Q: The target is the ribonuclease VapC from Actinomycetes, possibly one domain of it: MTICYLDTSAALKLLIEEAESDPLATWLTEQTANGLSLCSSFLLHTELYCAARRRRQLDMQSTASLLSGIELIDISREHLLNAARDTAGLRAADAIHLAVALNVRSDLLLTYDREMQQAALQRGLTVTAPR

The starting design is an 85-residue minibinder: SEQVKQMLKVHRDMKSKLQEISKEVEELDPGDEEERRIILAKLRLLPVAIQMLIKKIKNQGAPESVIKKHQDTEAKALKLLKEFQ

The predicted pose of the binder on its target:
């Protein structure tokens, strides 16, 4: 079983029509059929609902539909402390996502954020961003 | 069981979402390109979200009857997407 951690940048490409939306949806369809499981942190829940209140292209039901298919991991004090110790210079939310992805030993990080990709690669975590 | 009841509630929510999108498709003004793009994003997402959910509930040991309900809704969502494109 392949465990893929999905961050906010990838979630938004599924919720808003963008150039990467179709390749991402196709990739997820194929990978899920081949046994891939998606996880993220509960930070994603907060980020998406906050974004949905601010952006016309997002709605609450689409956000709920997406989140229902993702295993959301509770954020612990250990995750926050590890995120604070990370030296990659990430914004706080990104550092928390990376800390959770590393803690659960994800096989893959699905992100379109280049700083996240670089930080993950430095920690030996494989990254993907279907195009 | 409580886990199965929750799975069925999530399925009911997915089915309701599909019905809402279907109504939006029927009511779409052919010239409203912005509304069309919003609907397309919803239709592209829904089959993927259901497929991911089916994988999740299979891992949780969902009964075949519950999995079948989700699969039926996924198939309807895919059909609507195909017709809309």
């Amino acid at each position: 079983m392949t465990i893929c951690y999905l961050d906010t940048s990838a979630a938004l490409k599924l919720l808003i029509e963008e150039a990467e939306s179709d390749p991402l949806a196709t990739w997820l369809t194929e990978q899920t059929a081949n046994g891939l499981s998606l996880c993220s942190s509960f930070l994603l829940h907060t980020e998406l609902y906050c974004a949905a209140r601010r952006r016309r292209q997002l709605d609450m039901q689409s956000t709920a539909s997406l989140l229902s298919g993702i295993e959301l991991i509770d954020i612990s004090r250990e995750h926050l402390l590890n995120a604070a110790r990370d030296t990659a210079g990430l914004r706080a939310a990104d550092a928390i996502h990376l800390a959770v992805a590393l803690n659960v030993r994800s096989d893959l990080l699905l992100t379109y954020d280049r700083e996240m990709q670089q930080a993950a690669l430095q920690r030996g975590l494989t990254v993907t961003a279907p195009r | 069981s409580e886990q199965v009841k929750q799975m069925l509630k999530v399925h009911r929510d997915m089915k309701s979402k599909l019905q809402e999108i279907s109504k939006e498709v029927e009511e779409l003004d052919p010239g409203d390109e912005e509304e069309r793009r919003i609907i397309l994003a919803k239709l592209r997402l829904l089959p993927v979200a259901i497929q991911m959910l089916i994988k999740k509930i299979k891992n949780q040991g969902a009964p075949e009857s519950v999995i079948k309900k989700h699969q039926d809704t996924e198939a309807k969502a895919l059909k609507l997407l195909k017709e809309f494109q």

Where do they meet?

A: The binder's second helix covers hydrophobic target residues, including Leu28, Leu38 and Leu66, bordered by acidic Glu17 and Asp22. Its first helix rests against the target's Gln61, Ser62 and Ser65. Every structure and binding outcome here comes from computation, with no experimental measurement behind it.

Q: Binder Glu20, in the first helix, only grazes target Gln61. What does E20D do?

A: Predicted affinity is essentially unchanged, so the start remains the working design. The shorter aspartate also just brushes Gln61, suggesting that neither acid contributes much.

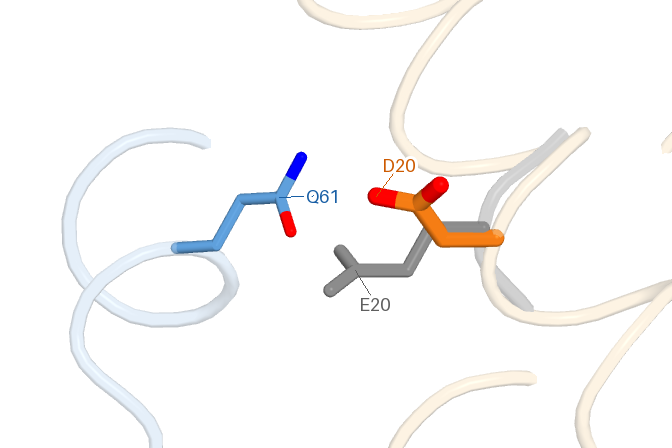
E20D beside target Gln61, with the old side chain gray, the new one orange and target residues blue. Only one of the repeated predictions is pictured each time, with dashes for its possible hydrogen bonds; only those that persist from model to model count as bonds in the text.

Q: In the second helix, Leu53 rests on target Ser68. How does L53Y fare?

A: The modelled interaction gets much stronger, and this becomes the working design. Tyr53 covers both Ser68 and Gly69 of the target. Such small residues leave the backbone accessible, which probably suits a broad, flat ring.

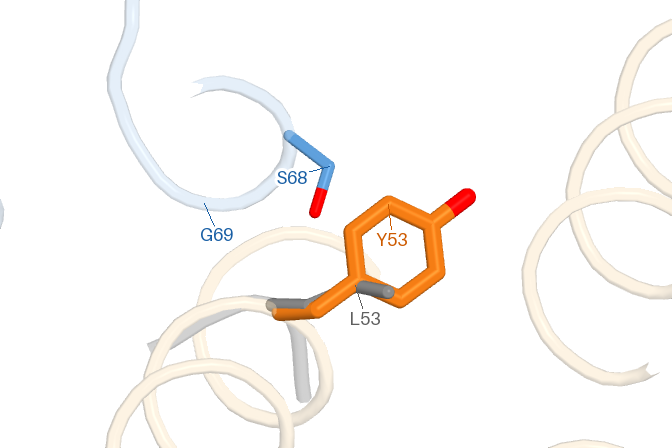
L53Y with target Ser68 and Gly69.

Q: What about A49Q, where the binder's alanine sits against target Ser65?

A: It underperforms the working design by a wide margin in silico. Gln49 still meets Ser65, but binder Met14 loses that contact and binder Lys17 loses its salt bridge to target Asp59. The longer side chain may crowd the first helix away.

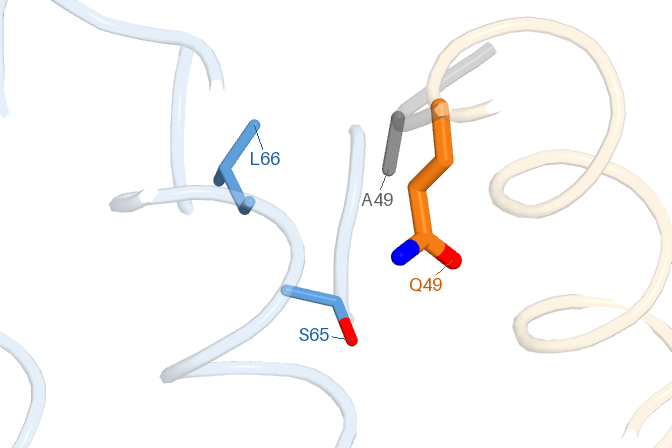
A49Q with target Ser65 and Leu66.

Q: Binder Leu45 lies against target Ser62 and Leu66. What happens with L45D?

A: Predicted affinity decreases sharply, so leucine stays. No reliable bound arrangement emerges, leaving the new contacts unknown. A plausible cause is the cost of burying a charge beside the target's leucines.

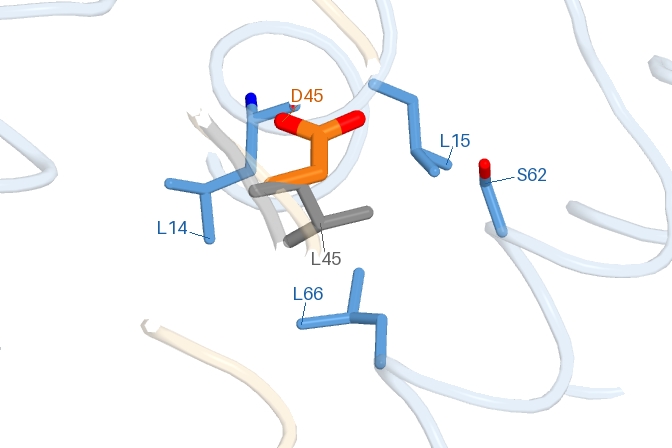
L45D overlaid on the earlier design's pose, with target Leu14, Leu15, Ser62 and Leu66.

Q: Suppose E20Y comes with Y53L. Binder Glu20 skims target Gln61, while Tyr53 covers target Ser68 and Gly69.

A: The modelled interaction gets far weaker, and neither mutation is kept. Tyr20 finds no consistent partner, and Leu53 hardly reaches the two residues the ring covered. Losing that ring is the likely cause, given the L53Y result, though Tyr20 could contribute.

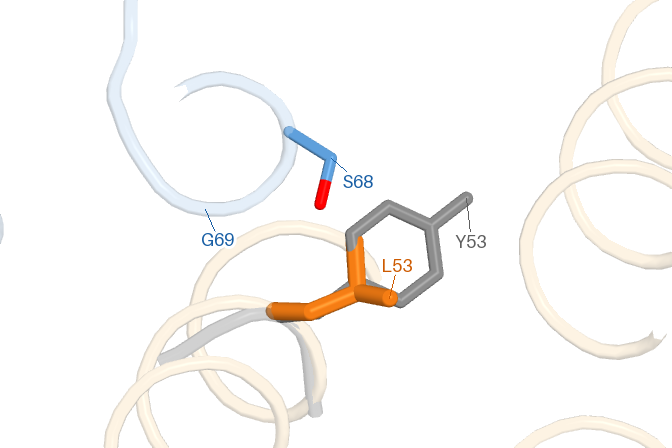
Y53L with target Ser68 and Gly69.

Q: How does A49E compare, again replacing the alanine against target Ser65?

A: This design underperforms the working design in silico. Glu49 keeps the contact, and the binder gains salt bridges to target Arg56 elsewhere. As with glutamine, however, binder Met14 parts from target Ser65 and Lys17 loses its bridge to target Asp59. Both results suggest that space here is tight.

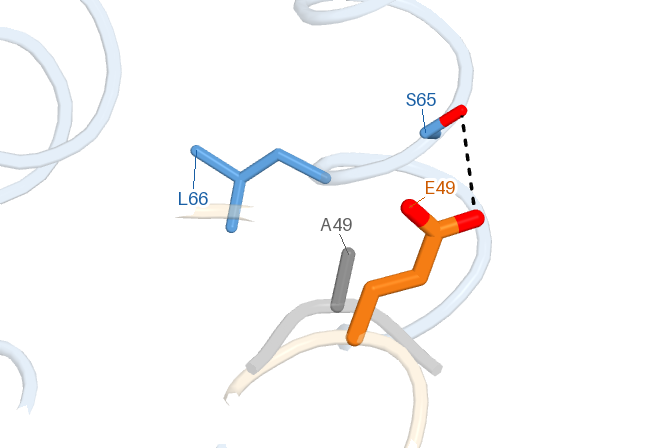
A49E with target Ser65 and Leu66.

Q: Binder Ala41 touches target Glu17, and Asn59 lightly brushes target Met1 and Ser37. What do A41G and N59R do together?

A: There is a large decrease in predicted affinity, so both are dropped. Arg59 hydrogen-bonds to Ser37, but Gly41 makes only glancing contacts, and binder Arg44 slips off target Ser21 and Ala25. Glycine may loosen the helix and its packing, although the two mutations' effects cannot be separated.

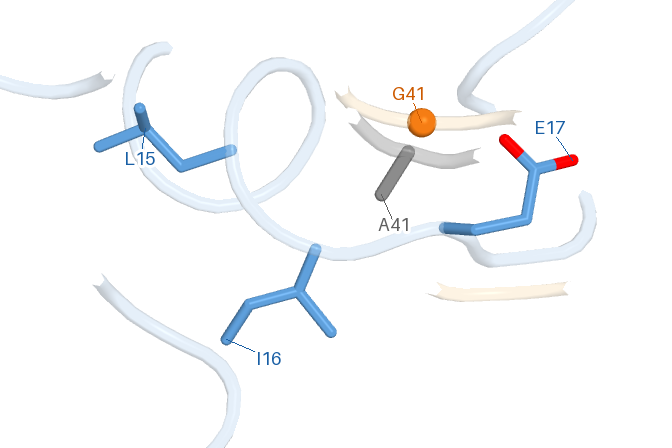
A41G with target Leu15, Ile16 and Glu17.

Q: And K55Q, where the binder's lysine leans on Gly35 in a target loop?

A: It outperforms the working design in silico and is carried forward alongside Tyr53. Gln55 settles against target Thr32, while binder Ala41 gains contact with target Ile16. A shorter, neutral side chain may better suit this uncharged helix end.

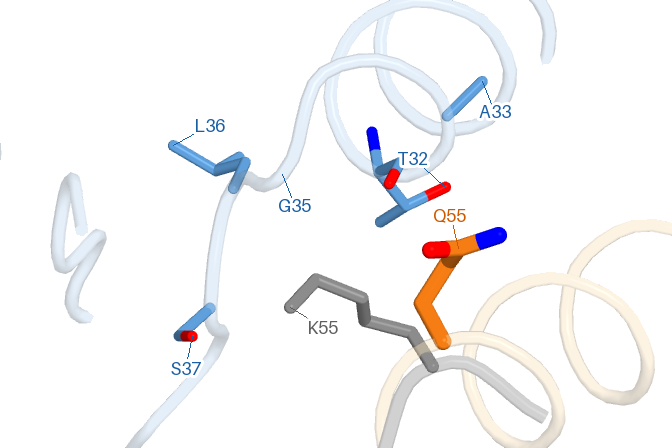
K55Q with target Thr32, Ala33, Gly35, Leu36 and Ser37.

Q: Binder Arg44 forms salt bridges with target Glu17 and Asp22 and lies along Ser21 and Ala25. What follows from R44D?

A: The modelled interaction gets weaker, so arginine stays. Asp44 has no lasting target contact, and its binder neighbours Leu40, Ala41 and Leu45 each lose some packing. The acidic patch probably repels the new negative charge.

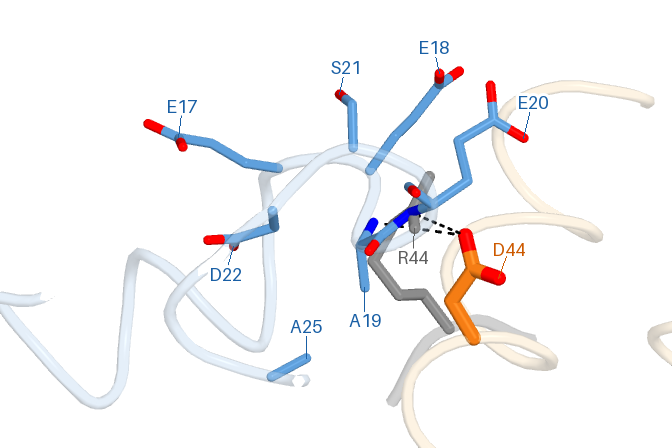
R44D with nearby target residues, including Glu17, Ser21, Asp22 and Ala25.

Q: What about Y53S with Q55F? The binder's tyrosine covers target Ser68 and Gly69, and its glutamine meets target Thr32.

A: In silico, the pair heavily underperforms the working design. Ser53 holds no steady contact, Phe55 rests on target Gly35, and binder Met14 and Ala49 both leave target Ser65. This fits a need for the ring at position 53, but phenylalanine's share is unknown.

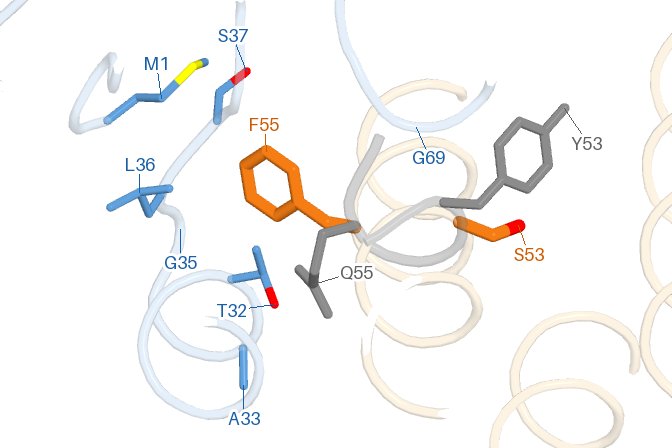
Q55F and Y53S with target residues including Thr32, Gly35, Ser37 and Gly69.

Q: With Tyr53 and Gln55 in place, what does E20D do? Binder Glu20 still only grazes target Gln61.

A: Predicted affinity again holds about level, and the working design stands. Asp20 keeps the same faint contact, as expected at the rim of an interface.

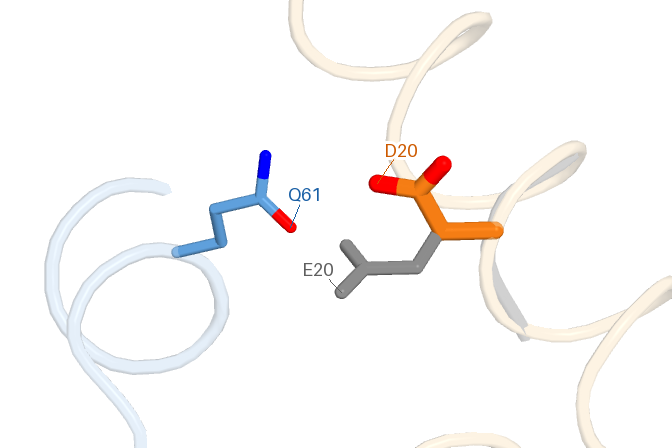
E20D with target Gln61.

Q: R44H with Y53L replaces the arginine bridging target Glu17 and Asp22, and the tyrosine over target Ser68 and Gly69. What is the result?

A: Predicted affinity decreases, and the pair is set aside. His44 only brushes Asp22, with no salt bridges, and Leu53 scarcely meets Ser68 and Gly69. Either loss could matter, since histidine is shorter than arginine and mostly neutral, while leucine lacks tyrosine's flat face.

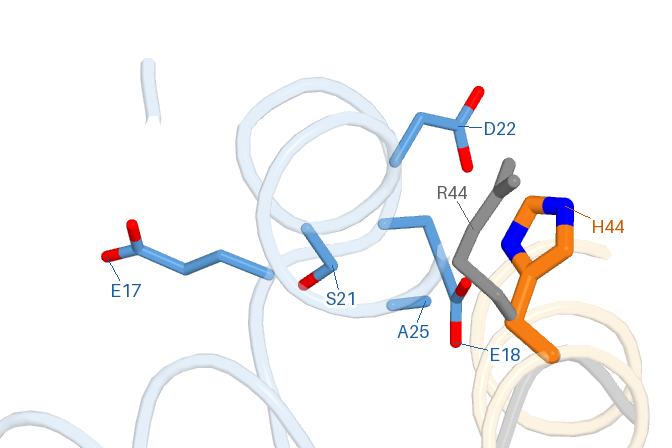
R44H with target Glu17, Glu18, Ser21, Asp22 and Ala25.

Q: Binder Glu34 has a salt bridge to target Arg56. How does E34Q fare?

A: The modelled interaction is about as strong as before, so the working design keeps glutamate. Gln34 has no stable partner. The bridge apparently adds little, perhaps because water competes for these charges.

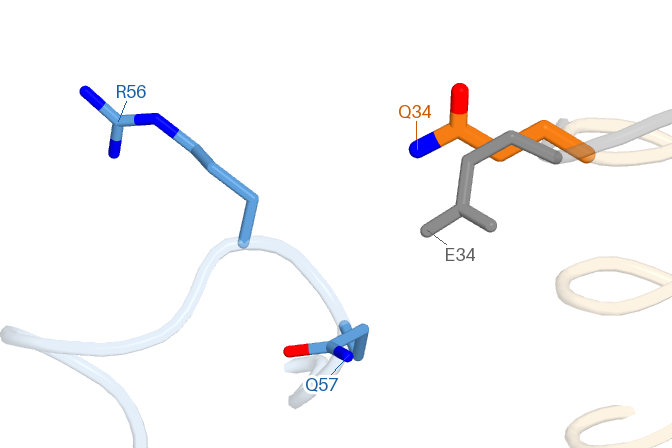
E34Q with target Arg56 and Gln57.

Q: Nearby, binder Ile38 sits against the target's loop residues Arg56 and Gln57. What about I38Y?

A: It roughly ties with the working design in silico and is not kept. Tyr38 retains Gln57 and hydrogen-bonds to target Asp59 but gives up Arg56, possibly an even trade.

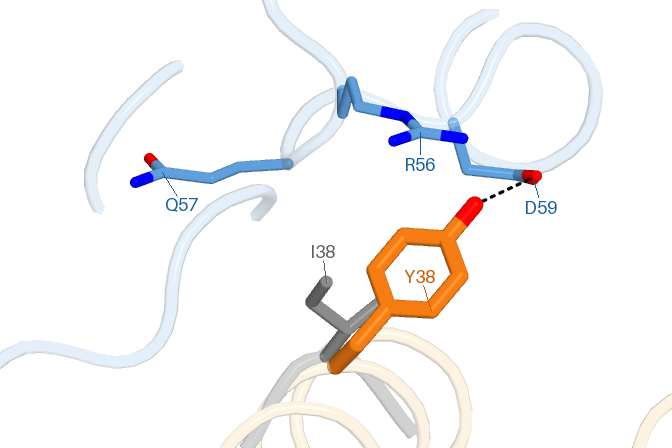
I38Y with target Arg56, Gln57 and Asp59.

Q: Binder Lys17 bridges to target Asp59, touches Gln61 and hydrogen-bonds to Ser62, while binder Leu40 rests on target Glu17. What do K17H and L40F do?

A: Predicted affinity increases, and both join the working design. His17 gives up the salt bridge, keeps the other contacts and adds a hydrogen bond to target Ser65. Phe40 stays on Glu17, and binder Leu45 now reaches target Leu15. Hydrogen bonding to the serines or closer packing could explain the gain, but neither mutation appears alone.

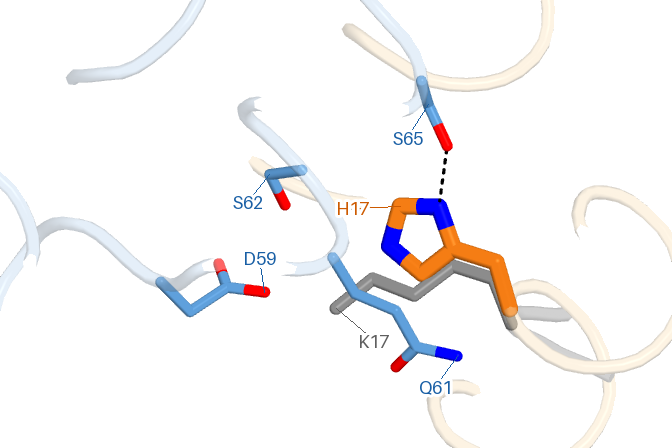
K17H with target Asp59, Gln61, Ser62 and Ser65.

Q: And M14L with R44Y? Binder Met14 touches target Ser65, and Arg44 pairs with target Glu17 and Asp22.

A: Together they weaken the modelled interaction, so neither is retained. Leu14 still meets Ser65. Tyr44 hydrogen-bonds to the backbone of target Ser21 and Asp22, but the salt bridges disappear and binder Ala41 loses target Ile16 and Glu17. The missing positive charge is a reasonable suspect, though Leu14 may share responsibility.

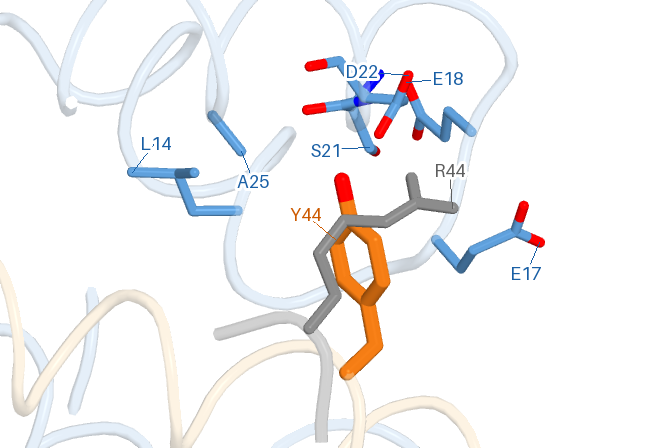
R44Y with target residues including Glu17, Ser21, Asp22 and Ala25.

Q: Which design comes out best overall?

A: The one carrying K17H, L40F, L53Y and K55Q. It far outperforms the start in silico, and its interface is predicted with confidence. Its sequence is: SEQVKQMLKVHRDMKSHLQEISKEVEELDPGDEEERRIIFAKLRLLPVAIQMYIQKIKNQGAPESVIKKHQDTEAKALKLLKEFQ

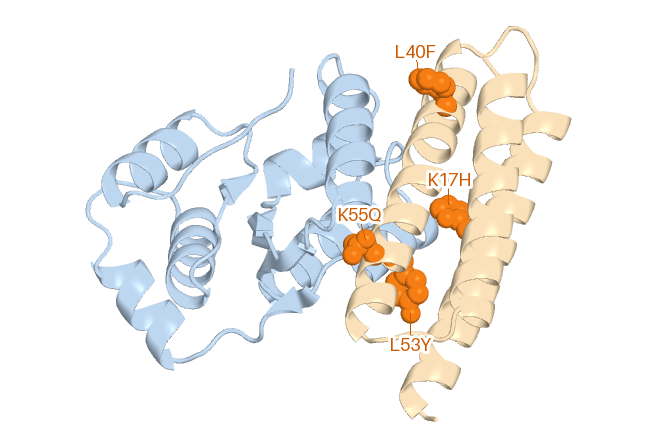
The final complex, with the target pale blue, the binder pale orange and side chains that differ from the start as orange spheres.

Q: What does this target want from a binder?

A: The predictions favor an interface carried by the binder's second helix: an aromatic Tyr53 over target Ser68 and Gly69, a hydrophobic Leu45 among the target's leucines, a small Ala49 against target Ser65, and a long, positive Arg44 by target Glu17 and Asp22. They also favor neutral Gln55 and, as a pair, His17 and Phe40 on the binder.

The single mutations at binder positions 20, 34 and 38 make little predicted difference. The changes to avoid, by these models, are an acid at 45, longer side chains at 49, smaller ones at 53, loss of the positive charge at 44, and Gly41 combined with Arg59.